# An antibody Fv against HypA, residue by residue

The target is HypA, a nickel metallochaperone involved in hydrogenase maturation. The site is mostly β-strands and their connecting loops, a surface where arginines sit among hydrophobic and polar side chains.

Target sequence: MDRDEPDMNTALMVDGNAVAGQLEQIFGRDMTMTIARCAGCARDAQLGALMAFIRGPGVVLRCPACQNAIARIVETPSAIYLEARGAAYLRMAPQG

Starting Fv: VH: QVQLVQSGAEVKKPGASVKVSCKAFGYTFTYFYIHWVRQAPGQGLEWVGWIKPYSGNTNYAQKFQGRVTMTRDTSISTAYMELSRLRSDDTAVYYCARDDESAYALDIWGQGTMVTVSS VL: DIQMTQSPSSVSASVGDRVTIACRASESSSGLLNWYQQRPGKAPQLLIYANEILESGVPSRFSGSGSGTDFTLTINSLQPEDFATYYCQQEHNGVWTFGGGTKLEIK

The predicted pose of the binder on its target:
Amino acid sequence: MDRDEPDMNTALMVDGNAVAGQLEQIFGRDMTMTIARCAGCARDAQLGALMAFIRGPGVVLRCPACQNAIARIVETPSAIYLEARGAAYLRMAPQG
Amino acid sequence: QVQLVQSGAEVKKPGASVKVSCKAFGYTFTYFYIHWVRQAPGQGLEWVGWIKPYSGNTNYAQKFQGRVTMTRDTSISTAYMELSRLRSDDTAVYYCARDDESAYALDIWGQGTMVTVSS
Amino acid sequence: DIQMTQSPSSVSASVGDRVTIACRASESSSGLLNWYQQRPGKAPQLLIYANEILESGVPSRFSGSGSGTDFTLTINSLQPEDFATYYCQQEHNGVWTFGGGTKLEIK
Repeated sequence: MDRDEPDMNTALMVDGNAVAGQLEQIFGRDMTMTIARCAGCARDAQLGALMAFIRGPGVVLRCPACQNAIARIVETPSAIYLEARGAAYLRMAPQG
Repeated sequence: QVQLVQSGAEVKKPGASVKVSCKAFGYTFTYFYIHWVRQAPGQGLEWVGWIKPYSGNTNYAQKFQGRVTMTRDTSISTAYMELSRLRSDDTAVYYCARDDESAYALDIWGQGTMVTVSS
Repeated sequence: DIQMTQSPSSVSASVGDRVTIACRASESSSGLLNWYQQRPGKAPQLLIYANEILESGVPSRFSGSGSGTDFTLTINSLQPEDFATYYCQQEHNGVWTFGGGTKLEIK
């Protein structure tokens, strides 16, 4: 395993670009420019600009304005779980 | 090191209120939910509710709605749970625990606070 | 709210045994379930999260499996420190529910 485990008891806040590879694997395209509307405060932000909190195989992406959890990814040996109940919608450019 | 430290044991009469504190060390308090979970003697775990320290928003189990109030003071990284109109079946150990929202799991627990309600 | 049913409520076993503990949710939810261990007189500790991921420092003799409504915790080759009560837990729509617990006792 080549990922340093951050102190699980201290949040390591990075931006959402740190999980661009995971998002691309899930969606089949670069998602960093995709706009998410926060269900908590209705502000828009690019996925790459969200606050990312990483814990082992888990990531939560939070709204930079209100810290509401917009999306969560957990990768297990048997499945990848994506939960986006904190996003009112995602807006992305059509593929040609 | 990361830990949650709770206030000491309380003995109360029926009808009184109790306020338990939970102080966080070693992490950014506002980044994680704090839950309260209780355990009556010889019984299982019972979820009481959570608070988001960043916003102060709360969610209480239906059983405790109207009797429980959860608050926090972010300047001292401390969460509080107040339970009113106590009765003998509120006798329990009350735990605070940290929720890492990426896992929806309680990864750090306080040592527990015994609350005894007796006449 | 969902109900979480654990079985058995207690089990007696010897050091070295393999033990399986079941947890059933009354309805399907996110599919993510956590397990906690509580040793006598101590606070609970997170053991497994997201159905099958071991918390840091948890020995590999512990494993979790399941999805939907049916989940299991397996302990291979029991050790003396494993005699404890085990609780499953899920979150559904912001509400957290624990199973009733399974007490693992020395035979």

Every structure and every change in binding described here is computed, and none is measured. HC and LC mark the binder's heavy and light chains, each numbered sequentially, and residues without a chain label belong to HypA. Each mutant is compared with its parent, the best design up to that point.

## The heavy-chain loops and LC CDR1

Mutant HC F32Y + HC Y104W is predicted to bind about as well as its parent. In CDR1, HC Phe32 rests against Ala11, whereas the tyrosine finds no lasting partner. In CDR3, the tryptophan keeps the contact of HC Tyr104 with Arg72 and trades a hydrogen bond to Glu83 for packing against Val74, Tyr81 and Glu83. Gains and losses may cancel, and neither substitution is kept.

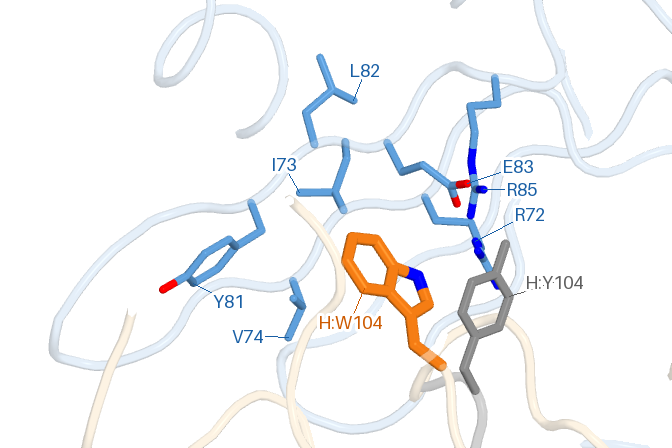
HC Y104W beside Arg72, Val74, Tyr81 and Glu83, with the old side chain gray, the new one orange and target residues blue. Each close-up shows one of several predicted models, with close polar atoms joined by dashes; the discussion ignores those that don't recur across predictions.

With HC Y31R + HC I108T, predicted binding gets worse. HC Tyr31 in CDR1 lies against Phe53 and Gln67 and makes a backbone hydrogen bond to Arg62. Arginine keeps that bond and the Phe53 contact, and now hydrogen-bonds to Gln67, while HC Tyr104 loses its bond to Glu83. HC position 108 in CDR3 has no steady contact before or after, but an indirect effect cannot be excluded.

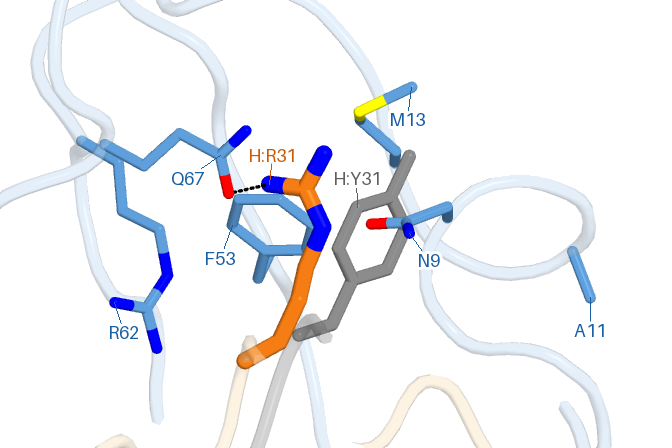
HC Y31R with target residues Met13, Phe53, Arg62 and Gln67.

The CDR1 substitution HC G26T leaves modelled binding essentially as it is. Glycine grazes Asn9, and threonine grazes Asp7. HC Phe32 picks up Asn9 while HC Ser102 lets go of Val60, apparently an even exchange, and the parent stays.

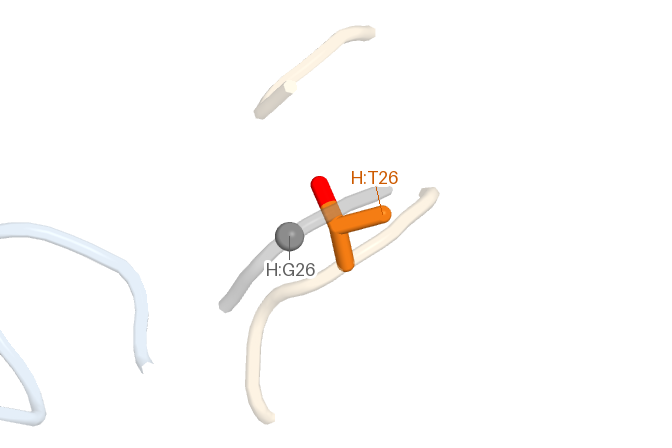
HC G26T, with no target residue near enough to draw.

Mutant HC Y54T + LC L32Y is predicted to be a severely compromised binder. In the parent, HC Tyr54 in CDR2 covers the loop residues Cys66 and Gln67, and LC Leu32 in CDR1 meets Tyr81. The mutant cannot be placed reliably on the target, so there are no new contacts to read. Removing one ring could cost packing and adding the other could cause crowding, but the pair does not separate these possibilities.

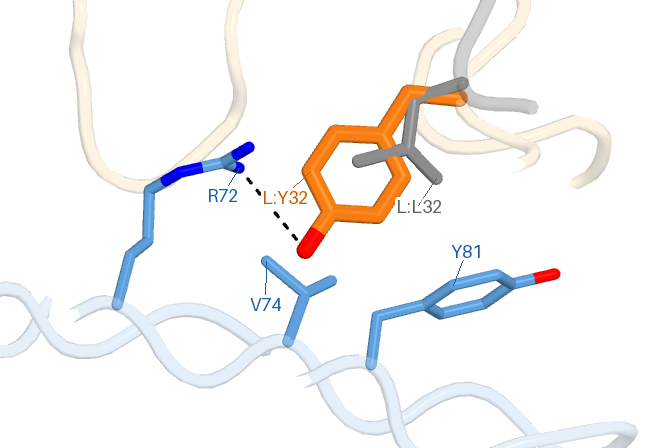
LC L32Y with target residues Arg72, Val74 and Tyr81.

When it comes to HC S102A, predicted binding gets better. This CDR3 residue sits on Val59 and Val60 either way, and a methyl group probably suits those valines better than a hydroxyl that is costly to bury. Neighbouring HC Ala103 gains contact with Arg55, although HC Tyr104 loses its bond to Glu83 and framework LC Tyr49 leaves Pro57. This mutant becomes the parent.

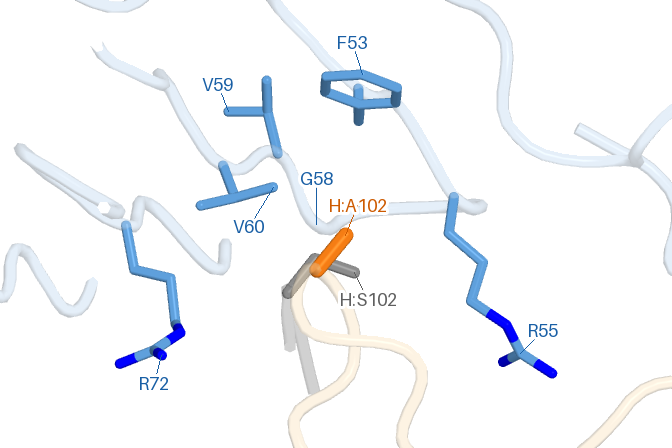
HC S102A with target residues Arg55, Val59 and Val60.

The CDR1 and CDR2 pair HC T28S + HC Y54M weakens computed binding. HC Thr28 makes a backbone hydrogen bond to Asn9 that serine does not maintain. Methionine still reaches Gln67 but gives up Cys66, perhaps because a flexible chain covers that loop less well than a flat ring. Either loss could be responsible.

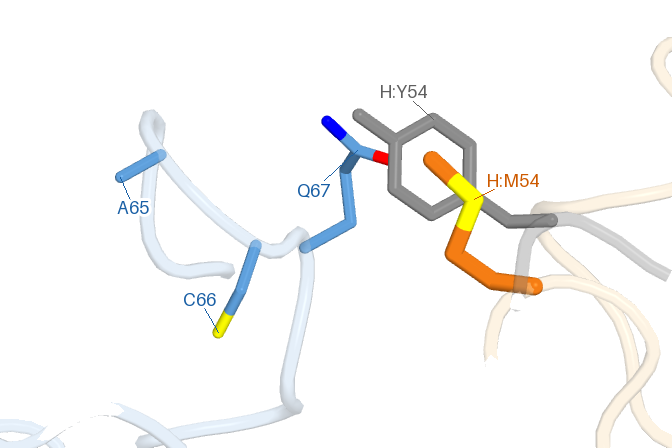
HC Y54M with target residues Ala65, Cys66 and Gln67.

## HC CDR1 and LC CDR2

Mutant HC T28F + LC N51D is modelled as a far poorer binder. The backbone bond from HC Thr28 to Asn9 goes again, and the phenylalanine only brushes Thr10 and Met13. LC position 51 has just a glancing contact with Tyr81 in both parent and mutant, but next door LC Glu52 loses its hydrogen bond to the Ser78 backbone. A new carboxylate beside that glutamate may unsettle the loop, though the heavy-chain change could matter as much.

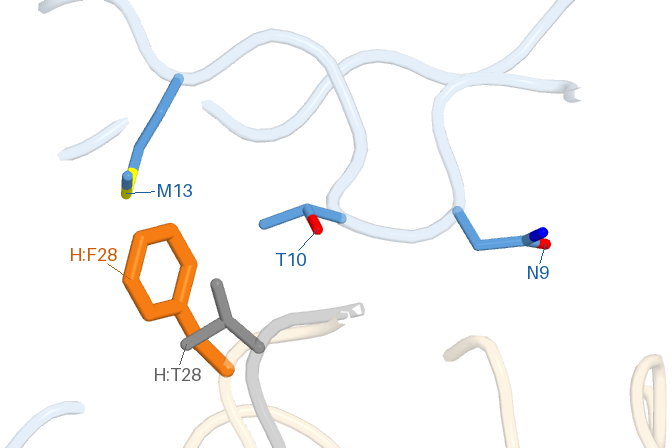
HC T28F with target residues Asn9, Thr10 and Met13.

With LC I53Y, predicted binding gets much worse. LC Ile53 fits against Pro57 and Thr76, whereas tyrosine keeps only Pro57, and the Fv shifts on the target. LC Glu52 loses its packing and hydrogen bond with Thr76, along with its bond to the Ser78 backbone. A new bond from HC Tyr104 to Arg85 does not compensate. The ring is probably too large for this spot and displaces its neighbour.

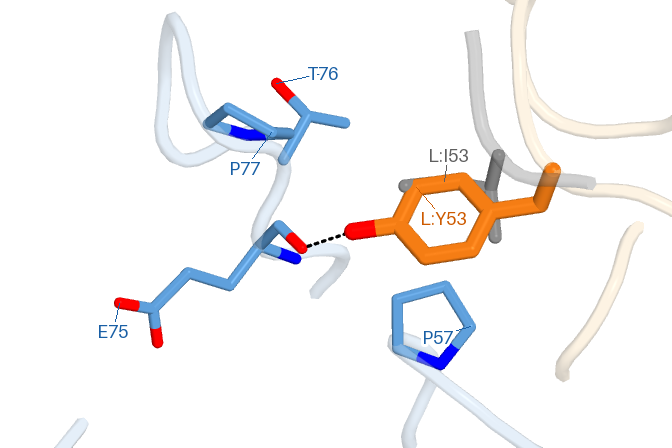
LC I53Y with target residues Pro57, Glu75, Thr76 and Pro77.

## The CDR3 loops and the target arginines

The CDR3 substitution HC D107S leaves predicted binding about where it was. HC Asp107 lies against Arg55 and forms a salt bridge with it, while serine merely skims Arg55 and Asn9. LC Asn51 gains a hydrogen bond to Tyr81. The bridge may be dispensable because HC Asp100 and LC Glu55 also pair with Arg55. The parent keeps its aspartate.

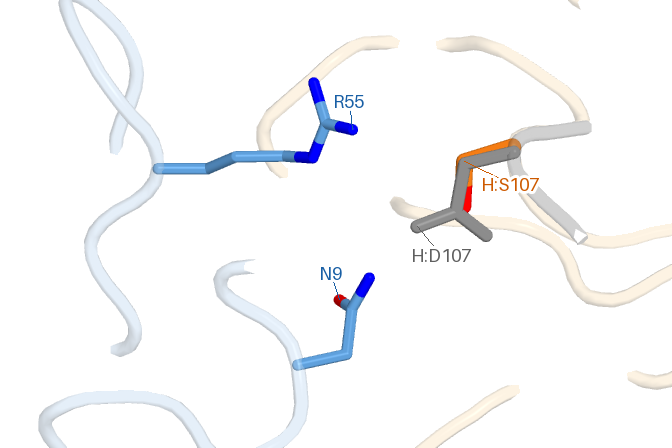
HC D107S with target residues Asn9 and Arg55.

Mutant HC Y104F comes out as a weaker binder in the prediction. Phenylalanine retains the tyrosine's packing against Arg72 and adds Val74 and Glu83, and LC Asn51 again bonds to Tyr81. These contacts do not explain the decline. The hydroxyl has no steady target partner in this parent, and tryptophan, which also lacks it, was tolerated in the earlier pair.

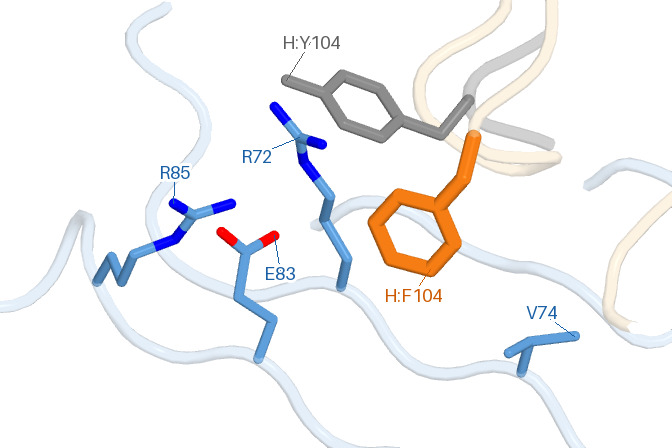
HC Y104F with target residues Arg72, Val74, Glu83 and Arg85.

As for LC G94Y, computed binding improves. LC Gly94 in CDR3 offers the target no stable contact, while tyrosine lies against Arg85, and HC Tyr104 gains a hydrogen bond to the same arginine. Aromatic rings pack well with guanidinium groups, so the new side chain plausibly adds surface and steadies Arg85. It is carried forward alongside HC S102A.

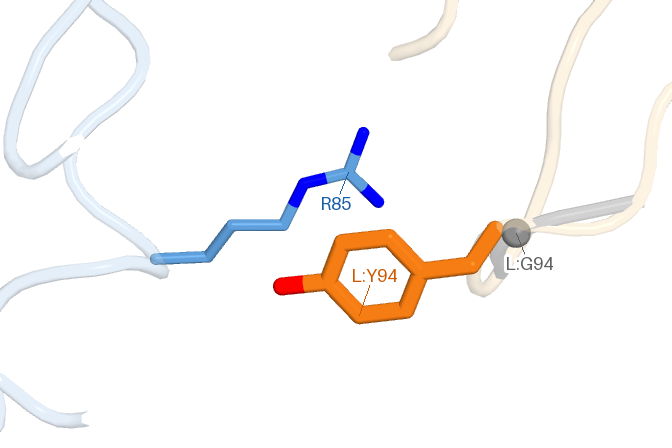
LC G94Y with target residue Arg85.

## HC CDR2 and CDR1

The CDR2 substitution HC N57E makes no appreciable difference to predicted binding. Neither asparagine nor glutamate engages the target steadily, so the added charge presumably has little to act on. The parent is unchanged.

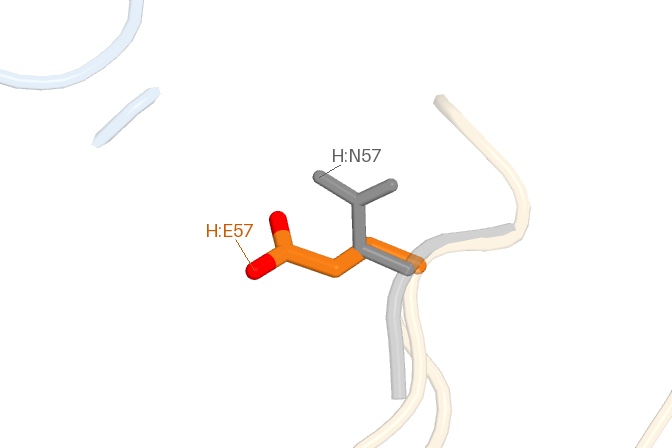
HC N57E, with no target residue within drawing range.

Mutant HC Y31V is expected to bind less well. In this parent, HC Tyr31 spans Met13, Phe53 and Gln67 and makes its backbone bond to Arg62. Valine holds on to Phe53 alone. A short, branched side chain seems unable to cover the patch, and the lost backbone bond suggests that the ring also helps seat the loop.

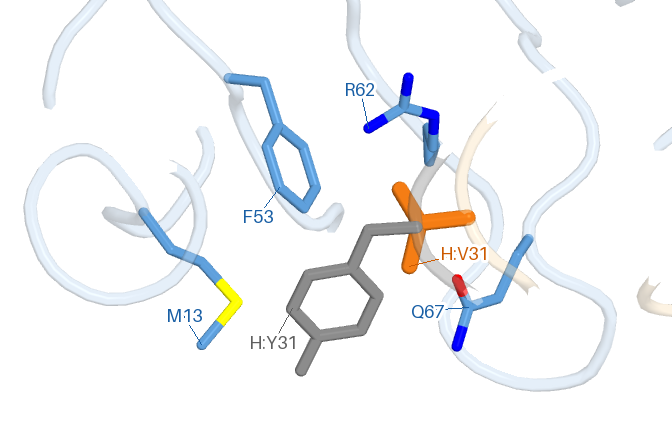
HC Y31V with target residues Met13, Phe53, Arg62 and Gln67.

## Charges in and around the CDR3 loops

With LC E91W, predicted binding falls sharply. LC Glu91 in CDR3 forms a salt bridge with Arg85, and with tryptophan there the Fv has no dependable placement on the target. The lost charge, the added bulk or both could be the cause.

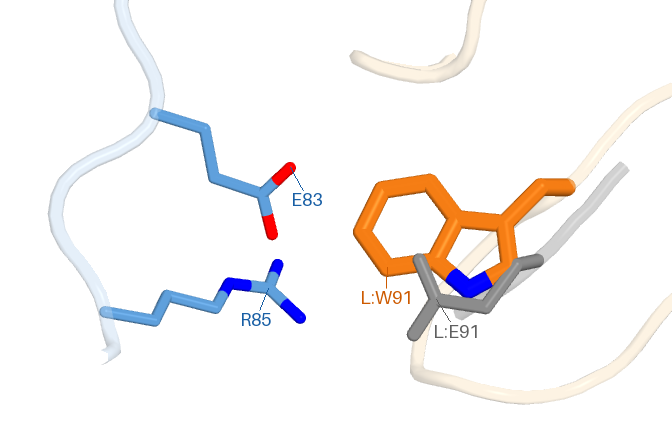
LC E91W with target residues Glu83 and Arg85.

The charged pair HC Y33D + LC V95R strengthens modelled binding. These positions, in HC CDR1 and LC CDR3, make no sustained target contact before or after, so the effect looks indirect. HC Glu101 gains a salt bridge to Arg72 and HC Ala102 reaches Ile54, although LC Glu91 now sits near the like-charged Glu83. HC CDR3 may be settling more snugly on the strands. Neither substitution can be credited alone, and both pass into the parent.

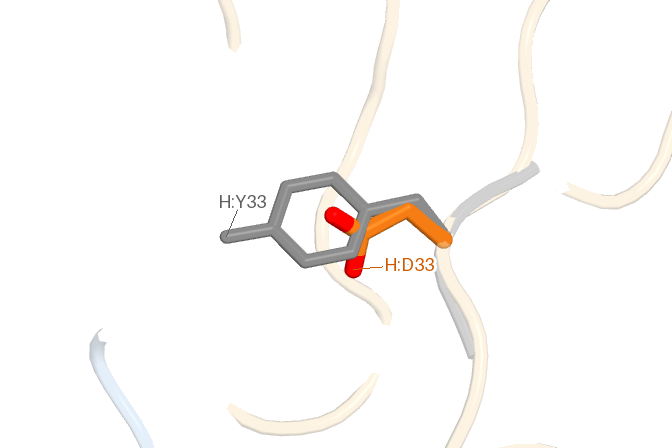
HC Y33D, with no target residue close enough to show.

The CDR3 substitution HC D107G weakens predicted binding and is not kept. Glycine loses the aspartate's packing and salt bridge with Arg55. HC Ala102 also comes away from Ile54 and Arg55, and LC Leu32 from Val74, while HC Tyr104 regains its bond to Glu83. Since serine was tolerated here, albeit in an earlier parent, a loop loosened by glycine is a likelier explanation than the missing charge alone.

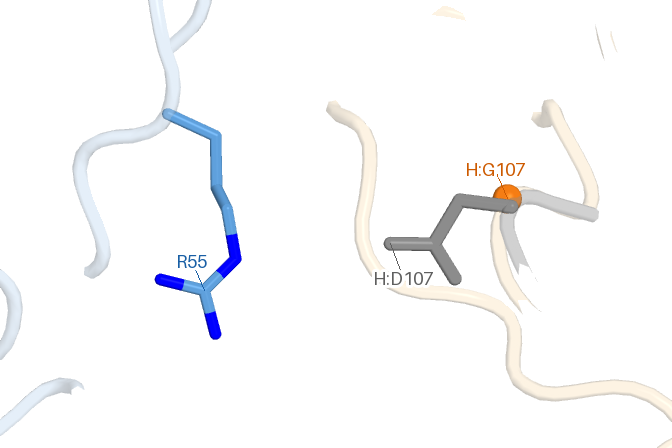
HC D107G with target residue Arg55.

## The interface as a whole

The best design of the series carries HC Y33D + HC S102A + LC G94Y + LC V95R. It is predicted to bind far better than the starting Fv, and its interface is modelled with confidence.

Final Fv: VH: QVQLVQSGAEVKKPGASVKVSCKAFGYTFTYFDIHWVRQAPGQGLEWVGWIKPYSGNTNYAQKFQGRVTMTRDTSISTAYMELSRLRSDDTAVYYCARDDEAAYALDIWGQGTMVTVSS VL: DIQMTQSPSSVSASVGDRVTIACRASESSSGLLNWYQQRPGKAPQLLIYANEILESGVPSRFSGSGSGTDFTLTINSLQPEDFATYYCQQEHNYRWTFGGGTKLEIK

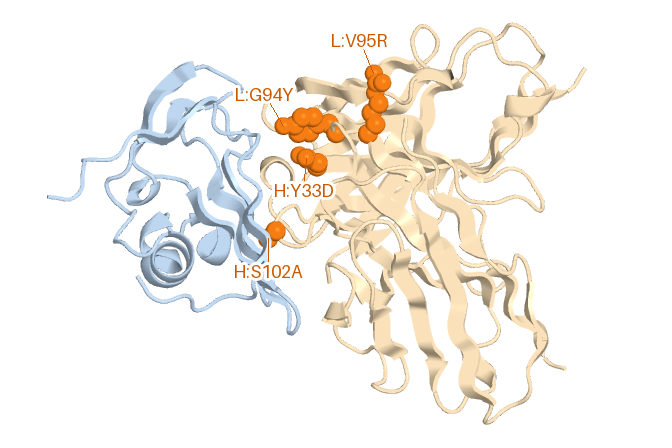
The whole final complex, with HypA pale blue, the Fv pale orange and side chains that differ from the start as orange spheres.

The predictions favor a binder that meets HypA's arginines with carboxylates and aromatic rings. HC Asp100, HC Asp107 and LC Glu55 pair with Arg55, HC Glu101 with Arg62 and Arg72, and LC Glu91 with Arg85. HC Tyr104 lies against Arg72, and LC Tyr94 against Arg85. HC Asp33 and LC Arg95 are favored as a pair, apparently for indirect support.

Between the charges, size and shape appear to matter. The models prefer a small nonpolar alanine at HC 102 against Val59, tyrosine at HC 31 over Met13 and Phe53, and a compact isoleucine at LC 53, beside the hydrogen bonds from LC Glu52 to Thr76 and Ser78. HC Thr28, HC Tyr54, LC Leu32 and LC Asn51 are prudent to keep, though they were changed only in pairs.

The predictions argue against bulky aromatics at LC 53 and LC 91, valine at HC 31, phenylalanine at HC 104 and glycine at HC 107.